Shaping a nanobody against a thioesterase domain

A phenylalanine, one residue from the end of the chain, brings a large aromatic ring to a site built from helices and loops. It belongs to our target, a thioesterase domain-containing protein from the Terrabacteria group.

Here is the target: MKGRETFVDISSAEIVEQINTTREGSVWEILDIKLLSAEKDRVVATMPIGPNHRQQVGYLHGGISVVLAESLASLGTVLNIDASRQMAFGLEINANHLRPKREGQLTGVATPIHRGRTTHVWEIKISDENDKLVCVSRCTVAVVDRPPDNGNPFEKKLPSFG

Our starting binder is a 126-residue nanobody: QVQLVESGGGLVQAGGSLRLSCAVSGRKVNRLSFGWFRQAPGKEREFVAGIQGFGVARYVADSAKGRFTISRDNAKNSVYLQMDSLKPEDTALYYCAASERLGGIRVSRPGEYDYWGQGTQVTVSS

Backbone model:
């Protein structure tokens, strides 16, 4: 009985504020990814298209869209597990790049296809500022129990979000 | 060098409220995870409330559920424990603890924390 903790749900607005204020030192800062909404069945973020997002001839690099997609799927999975007892890490991601872009702003929307005990599968649709589809992605995130508290020195590492 | 300094303790009547503060120096609070622990005389240190620095979850001990709330203030670089509906059994020395790990920690485990404050005394009289 003593020492037991109760998980307290946090609102979408509070999650958005916390995530957006802890981007320093991460790819979210480098790519200027900003979270807009964080619900268990829908995660939304934006990302501009600037110099850090372009490939050598000036178009949005398709892999950068994949970074956004995986980031949203990973966060979505974390919202659906008890992160104190479970870990989430990307297992597979695929993407179809449907529209070239040189500039503008992207909006990514992740929704779950499957939320199982050991795997979560997300669909991510990324659209531009004119609501034109730029990328469609599917991401599988593995969910594993944290190792027992019996001497794993790697437990001090930050958990992977994808 | 991260340092934690608790304040806000004192004597309070049963049913009253206190807000404990944990002033953090040497690191921004949004770059750490935090826990509040307490220790009554003759008892082991026990978990009260915690927050992961990545910020998707807060936790509270069952004994404090509905009465205590942990929060952060990035502008003041501080962590708070709001304690409402205080009872004599809440009397203890309260400690703030911080971890370099931003997420995926077991907030109730003292071994997860790298830095500890000196504590602030809370005394609840009937």
């Amino acid at each position: 009985m003593k020492g037991r903790e109760t998980f307290v749900d946090i609102s979408s607005a509070e999650i958005v504020e916390q995530i957006n204020t802890t981007r320093e030192g991460s790819v979210w800062e480098i790519l200027d990814i900003k979270l807009l909404s964080a619900e268990k069945d829908r995660v939304v973020a934006t990302m501009p298209i600037g110099p850090n997002h372009r490939q050598q001839v000036g178009y949005l690099h398709g892999g950068i869209s994949v970074v956004l997609a995986e980031s949203l799927a990973s966060l979505g999975t974390v919202l659906n597990i008890d992160a104190s007892r479970q870990m989430a890490f990307g297992l597979e991601i695929n993407a179809n790049h449907l529209r070239p872009k040189r500039e503008g702003q992207l909006t990514g929307v992740a929704t779950p296809i499957h939320r199982g005990r050991t795997t979560h599968v997300w669909e991510i649709k990324i659209s531009d500022e004119n609501d034109k589809l730029v990328c469609v992605s599917r991401c599988t995130v593995a969910v594993v129990d944290r190792p027992p508290d019996n001497g794993n020195p790697f437990e001090k590492k930050l958990p992977s979000f994808g | 060098q991260v340092q934690l300094v608790e304040s806000g303790g004192g004597l309070v009547q049963a049913g009253g409220s206190l807000r404990l503060s944990c002033a953090v120096s040497g690191r921004k609070v949004n770059r750490l995870s935090f826990g509040w622990f307490r220790q009554a005389p003759g008892k082991e240190r026990e978990f009260v409330a915690g927050i992961q620095g990545f910020g998707v979850a807060r936790y509270v001990a069952d004994s404090a559920k509905g009465r205590f709330t942990i929060s952060r203030d990035n502008a003041k670089n501080s962590v708070y424990l709001q304690m409402d509906s205080l009872k004599p059994e809440d009397t203890a020395l309260y400690y703030c603890a911080a971890s370099e790990r931003l997420g995926g920690i077991r907030v109730s485990r003292p071994g997860e924390y790298d830095y500890w404050g000196q504590g602030t005394q809370v005394t609840v009289s009937s």

Every structure and every effect on binding I describe comes from computation, not experiment. Numbering runs sequentially along each chain, without an antibody scheme. Mutations are always in the binder, and each candidate is built from and compared with the best design so far, the reference.

Candidate 1. Following Phe54Leu, Gly55Ile and Arg101Asn, this binder is predicted to bind far more strongly. In CDR2, Gly55 has no side chain to offer, whereas isoleucine reaches the target's Ile10, Ile15, Val78 and Leu79. Leu54 keeps target Phe161 but gives up Ile19, and position 101 in CDR3 leaves target Lys156. Covering that hydrophobic patch is a plausible gain, though the mutations arrive together. All three carry forward.

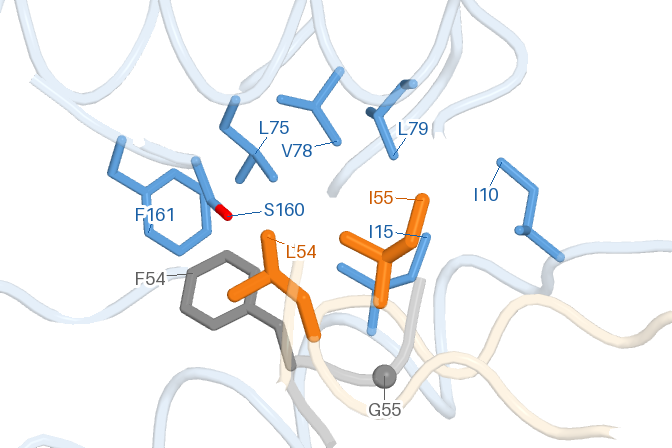
Phe54Leu and Gly55Ile near target Ile10, Ile15, Val78, Leu79 and Phe161, with old side chains gray, new ones orange and target residues blue. The close-ups each come from a single predicted structure, whose polar contacts are dashed; a bond that most other predictions lack is treated as absent in the text.

Candidate 2. We check Leu102Ile and Ser108Asp in silico, and they look like an upgrade. Their own contacts hardly explain it: Ile102 only grazes target Gln18, and position 108 loses its hydrogen bond to target Glu5. The benefit may be indirect, since binder Leu54 now meets target Ile19, while binder Arg106 hydrogen-bonds to the backbone of target Pro147 and rests on Pro148. This becomes the reference.

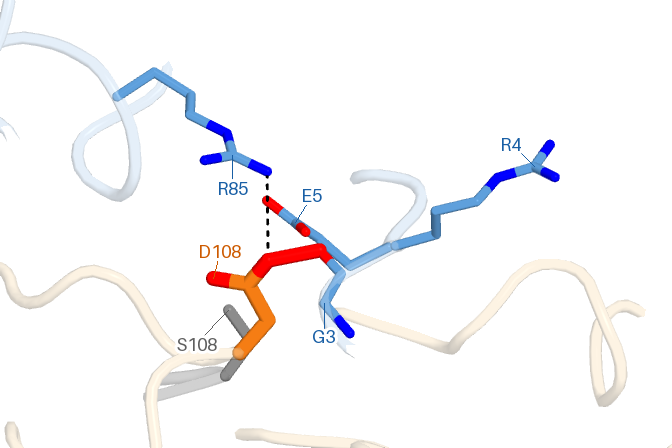
Ser108Asp beside target Arg4, Glu5 and Arg85.

Candidate 3. With Leu54Asn, Ala57Val and Glu112Pro, the modelled grip is worse. Binder positions 57 and 112 make little contact before or after. The clearer change is at 54, where polar asparagine loses leucine's packing against target Ile19, which probably prefers a nonpolar partner. We keep the reference.

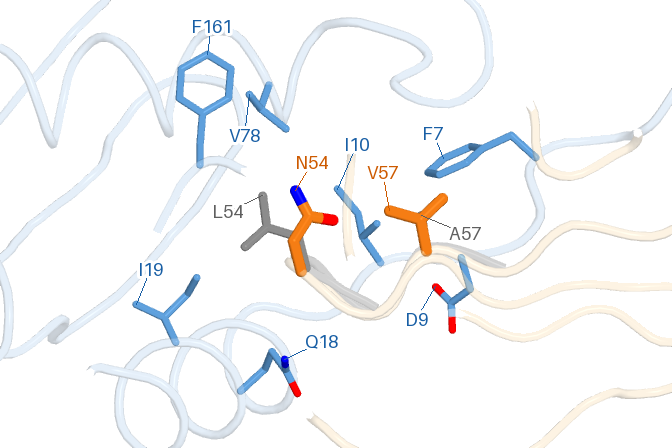
Leu54Asn and Ala57Val with target Phe7, Ile10, Gln18 and Ile19.

Candidate 4. In our computational screen, Gly53Tyr, Ala57Leu and Arg106Asn are predicted to weaken binding greatly. The larger CDR2 side chains add contacts with target Thr22, Phe7 and Ala83, but binder Leu54 loses target Ile19. Asn106, perhaps too short, gives up arginine's hydrogen bonds to the target backbone at Arg146 and Pro147. None is kept.

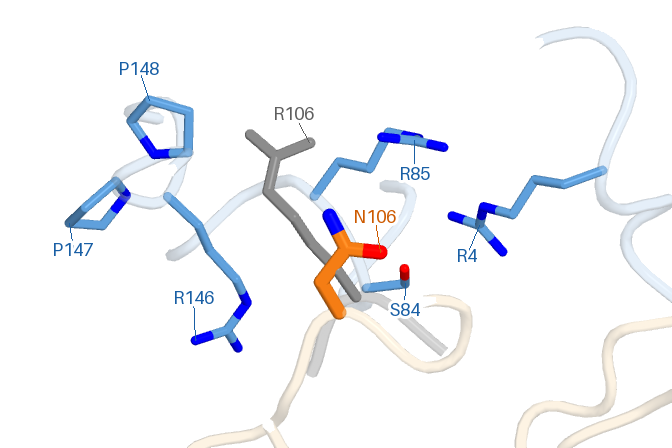
Arg106Asn among target Ser84, Arg85, Arg146, Pro147 and Pro148.

Candidate 5. We assess Asn30Ile and Tyr59Ser, and the binder is predicted to underperform the reference badly. Tyr59 in CDR2 spans target Thr6, Phe7, Asp82 and Ser84 and hydrogen-bonds to Asp82; little serine retains only Thr6. In CDR1, isoleucine cannot make Asn30's side-chain hydrogen bond to target Thr21. Either loss could matter, and the reference stands.

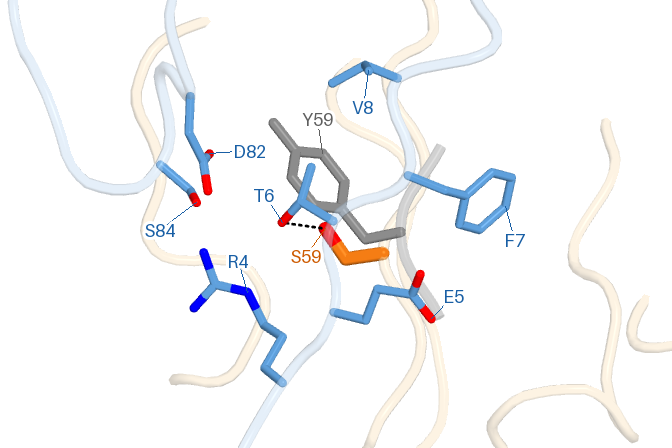
Tyr59Ser with target Thr6, Phe7, Asp82 and Ser84.

Candidate 6. If I had to sum up the prediction for Gly53Ser, Arg58Tyr and Gly104Ala, it would be much worse. Tyr58 replaces a salt bridge to target Glu14 with a hydrogen bond, and Ser53 loses the backbone bond to target Gln18. Ala104 adds contact with target Met87, apparently too little to compensate. We set these aside.

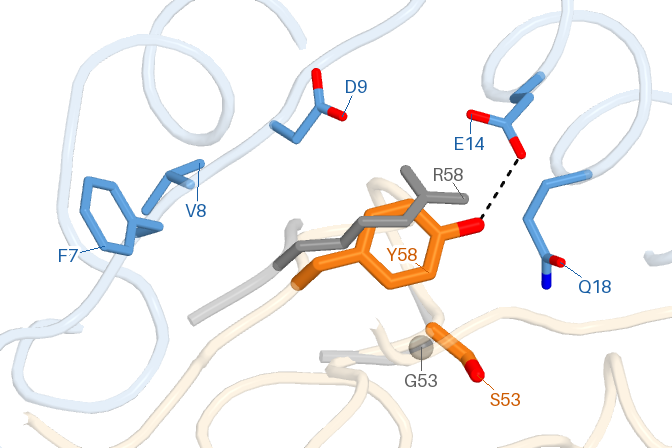
Arg58Tyr and Gly53Ser near target Val8, Glu14 and Gln18.

Candidate 7. Following Gln52Tyr, Asp108His and Arg109Phe, computed binding is about as strong as before. Tyr52 finds no lasting partner, while His108 hydrogen-bonds to target Arg4. Phe109 trades a bond to the backbone of target Pro148 for packing against Asp149. Gains and losses may cancel, and the reference is unchanged.

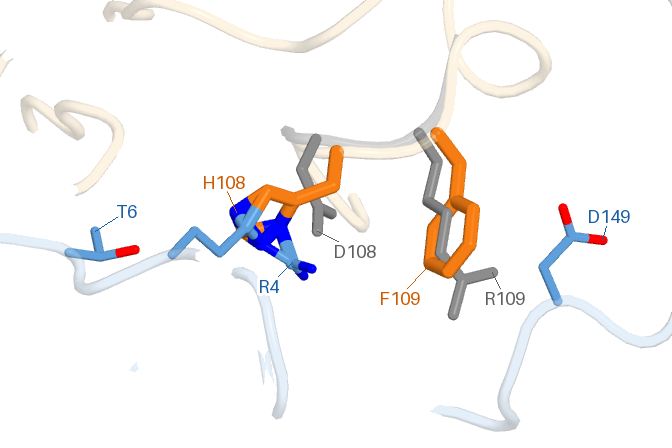
Asp108His and Arg109Phe near target Arg4 and Asp149, with the old binder laid onto the new pose.

Candidate 8. Checked in silico, Ile55Leu and Arg106Phe look like a major downgrade. Leucine matches isoleucine in size but branches differently, and here it keeps target Val78 and Leu79 while losing Ile10 and Ile15. Phe106 lies against target Ser84, Arg85 and Arg146, but its ring cannot supply arginine's hydrogen bonds. Neither carries forward.

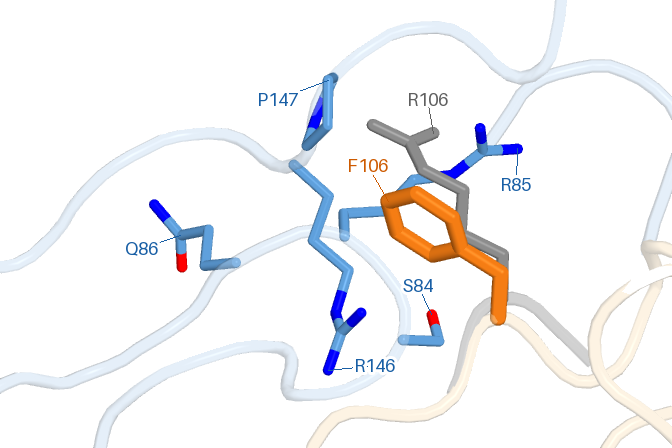
Arg106Phe near target Ser84, Arg85 and Arg146, with the old binder overlaid on the new pose.

Candidate 9. With Arg106Ile and Arg109Lys, this binder is expected to grip worse. Lys109 gains a salt bridge to target Asp149, but both arginines' hydrogen bonds to the target backbone, from Arg146 to Pro148, disappear. The new charge pair seems insufficient to replace them, and the reference stays.

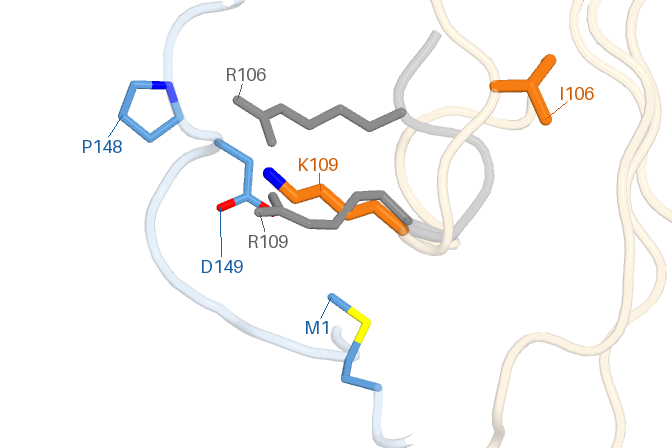
Arg106Ile and Arg109Lys near target Pro148 and Asp149, with the old binder superimposed on the new pose.

Candidate 10. Our screen predicts that Arg58Tyr, Ile105Glu and Arg106Trp weaken binding sharply. In the reference, these positions hold target Glu14, Ser84 and the Arg146 loop, respectively. The mutant cannot be placed reliably on the target, so I cannot say what the new side chains do. We discard it.

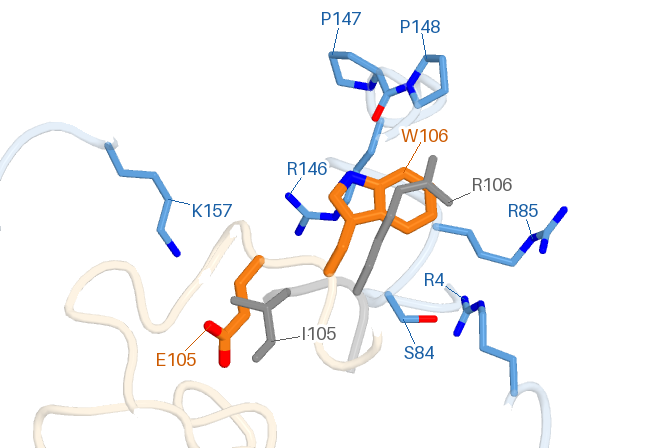
Arg106Trp and Ile105Glu with target Ser84, Arg85, Arg146 and Pro148.

Candidate 11. We assess Val56Ser and Ile105Ala, and the modelled binder falls far below the reference. Val56 sits against Glu14 and Gln18 on a target helix; serine keeps only Glu14. Ala105 loses a backbone hydrogen bond to target Ser84, and neighbouring binder Arg106 shifts from target Pro147 and Pro148 toward Ser84. Ile105 may therefore help position CDR3. Both mutations are dropped.

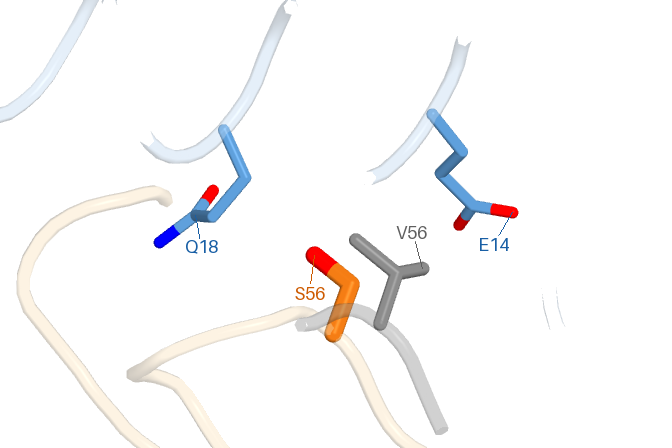
Val56Ser beside target Glu14 and Gln18.

Candidate 12. In a word, the prediction for Ile55Leu and Val107Leu is worse. Leu55 again misses target Ile10, though it keeps Ile15 this time. Position 107 moves its backbone hydrogen bond from target Ser84 to Glu5. Further backbone bonds form near the target's N-terminus, apparently without making up the difference. The reference holds.

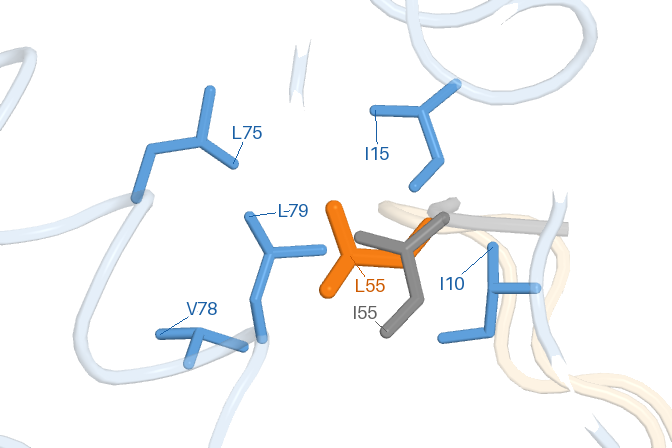
Ile55Leu among target Ile10, Ile15, Val78 and Leu79.

Candidate 13. Following Ile102Phe and Arg106Pro, the binder is predicted to bind about as strongly as before. Proline loses arginine's hydrogen bonds but stays against target Arg146, while binder Arg109 picks up the backbone of target Pro147 and packs against Pro148. Phe102 also reaches target Thr22. Such compensation may be why Arg106 is dispensable here. We retain the reference.

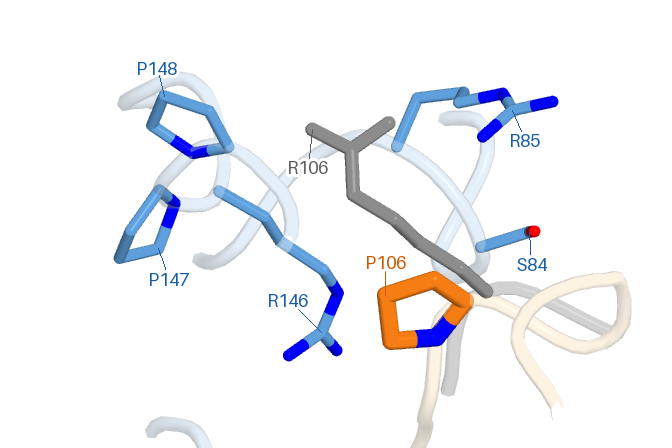
Arg106Pro with target Arg146, Pro147 and Pro148.

Candidate 14. We check Ile102Phe, Arg106Ile and Arg109Asp in silico, and they look like a steep downgrade. Phe102 meets target Thr22 again, but Ile106 merely brushes target Ser84, and Asp109 sits near the similarly charged target Asp149. With both arginines gone, I suspect the trouble is that neither position bonds to that loop's backbone. We keep none of them.

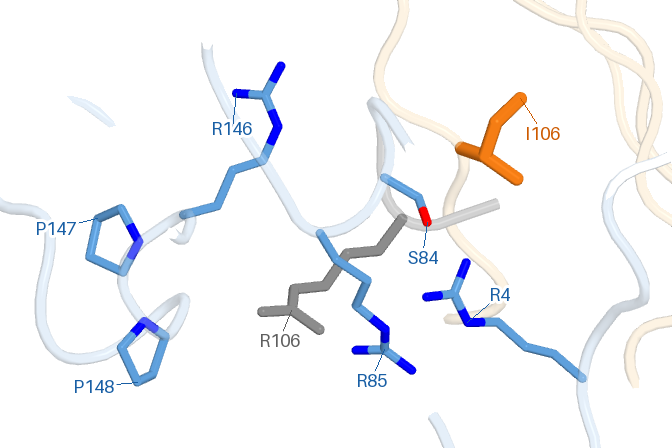
Arg106Ile with target Ser84, Arg146, Pro147 and Pro148.

Candidate 15. With Asn30His, Tyr59Leu and Ile105Phe, the predicted grip is far worse. The original residues hydrogen-bond to target Thr21, Asp82 and Ser84, respectively. No trustworthy arrangement of the new complex emerges, so the cause remains open and the reference stands.

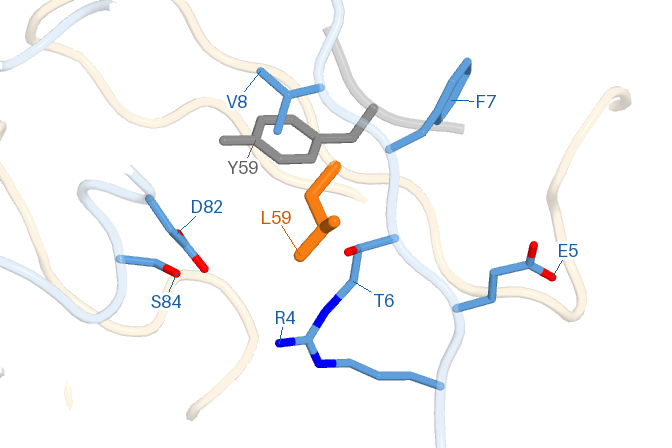
Tyr59Leu with target Phe7, Asp82 and Ser84.

Candidate 16. In our screen, Ile55Leu and Ala57Ser are predicted to weaken binding. Position 57 makes only glancing contact either way, while Leu55 loses target Ile10 and Ile15. Every candidate so far with this leucine does worse, which suggests isoleucine's shape suits the patch, although the swap is never tested alone. Both mutations are left behind.

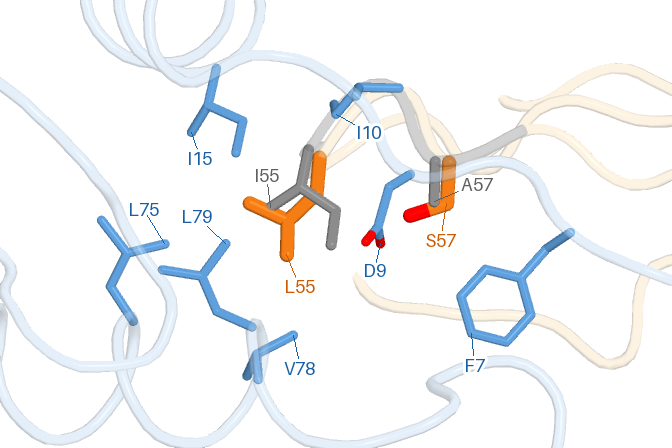
Ile55Leu and Ala57Ser near target Ile10, Ile15, Val78 and Leu79.

Candidate 17. We assess Asn30Ser and Leu54Ser, and the binder underperforms the reference in the calculation. Ser30 preserves the backbone bond to target Gln18 but loses Thr21 and Thr22. Ser54, like asparagine earlier, no longer packs against target Ile19. Both serines may simply be too small, and neither is kept.

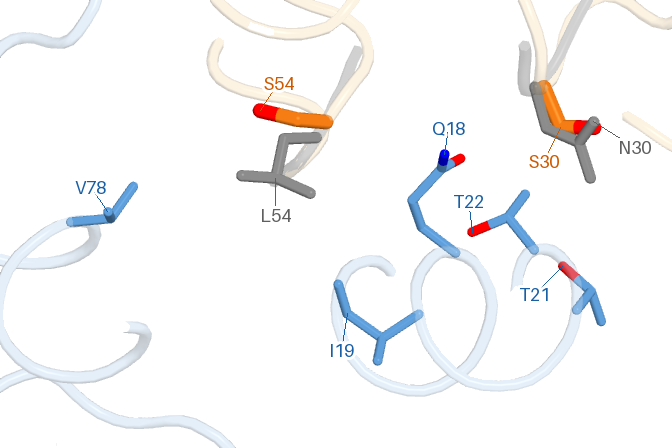
Asn30Ser and Leu54Ser with target Gln18, Ile19, Thr21 and Thr22.

Candidate 18. If I had to sum up the prediction for Gln52Leu and Arg109Asp in a word, it would be better. Where glutamine only skims target Ala83 and Ser84, leucine settles against both, and binder Val107 adds packing on that serine. Asp109 loses the bond to target Pro148 and lies near Asp149, an unpromising pairing of like charges, but binder Arg106 still holds that loop's backbone. I infer that the new packing outweighs any cost. Both mutations carry forward.

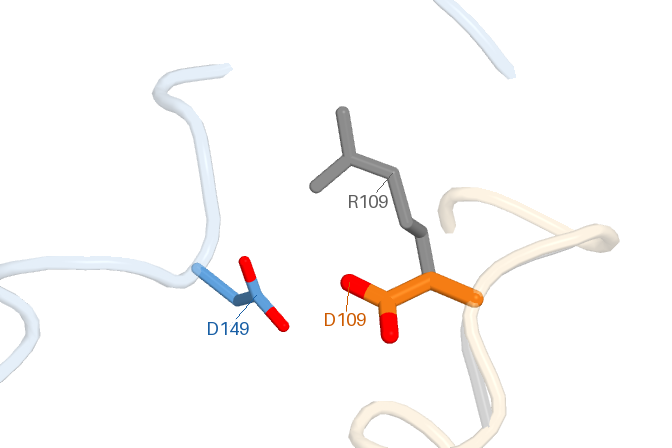
Arg109Asp beside target Asp149, with the old binder laid onto the new pose.

Candidate 18 is our best overall, with a confidently modelled interface and far better predicted binding than the start. It carries Gln52Leu, Phe54Leu, Gly55Ile, Arg101Asn, Leu102Ile, Ser108Asp and Arg109Asp.

Its sequence is: QVQLVESGGGLVQAGGSLRLSCAVSGRKVNRLSFGWFRQAPGKEREFVAGILGLIVARYVADSAKGRFTISRDNAKNSVYLQMDSLKPEDTALYYCAASENIGGIRVDDPGEYDYWGQGTQVTVSS

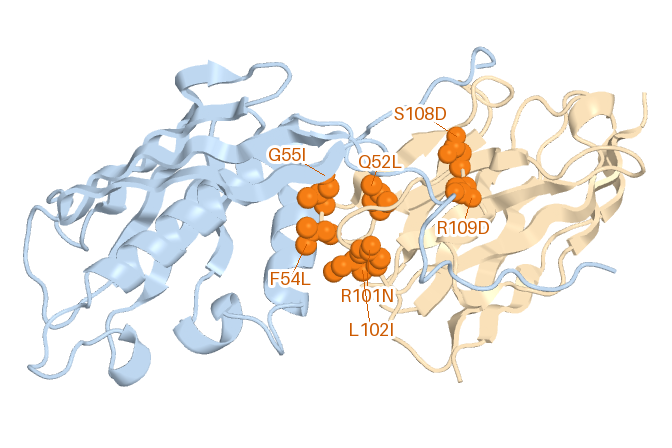
The final complex, with the target pale blue, the binder pale orange and side chains that differ from the start as orange spheres.

So what does this target want? Remembering that the mutations come in groups, the predictions favor a nonpolar CDR2 core: Leu52 against target Ala83 and Ser84, Leu54 against Ile19, Ile55 against Val78 and Leu79, and Val56 along Glu14 and Gln18. Around it they favor specific polar partners, with binder Asn30 bonding to target Thr21, Gly53's backbone to Gln18, Arg58 to Glu14 and Tyr59 to Asp82. In CDR3, they favor Ile105 and Val107 presenting their backbones to target Ser84, and an arginine, here at 106, bonding to the target backbone around Pro147.

The same predictions argue against small polar residues at binder positions 54 and 56, leucine at 55, replacing Asn30, Arg58 or Tyr59, and removing the arginines at 106 and 109 together.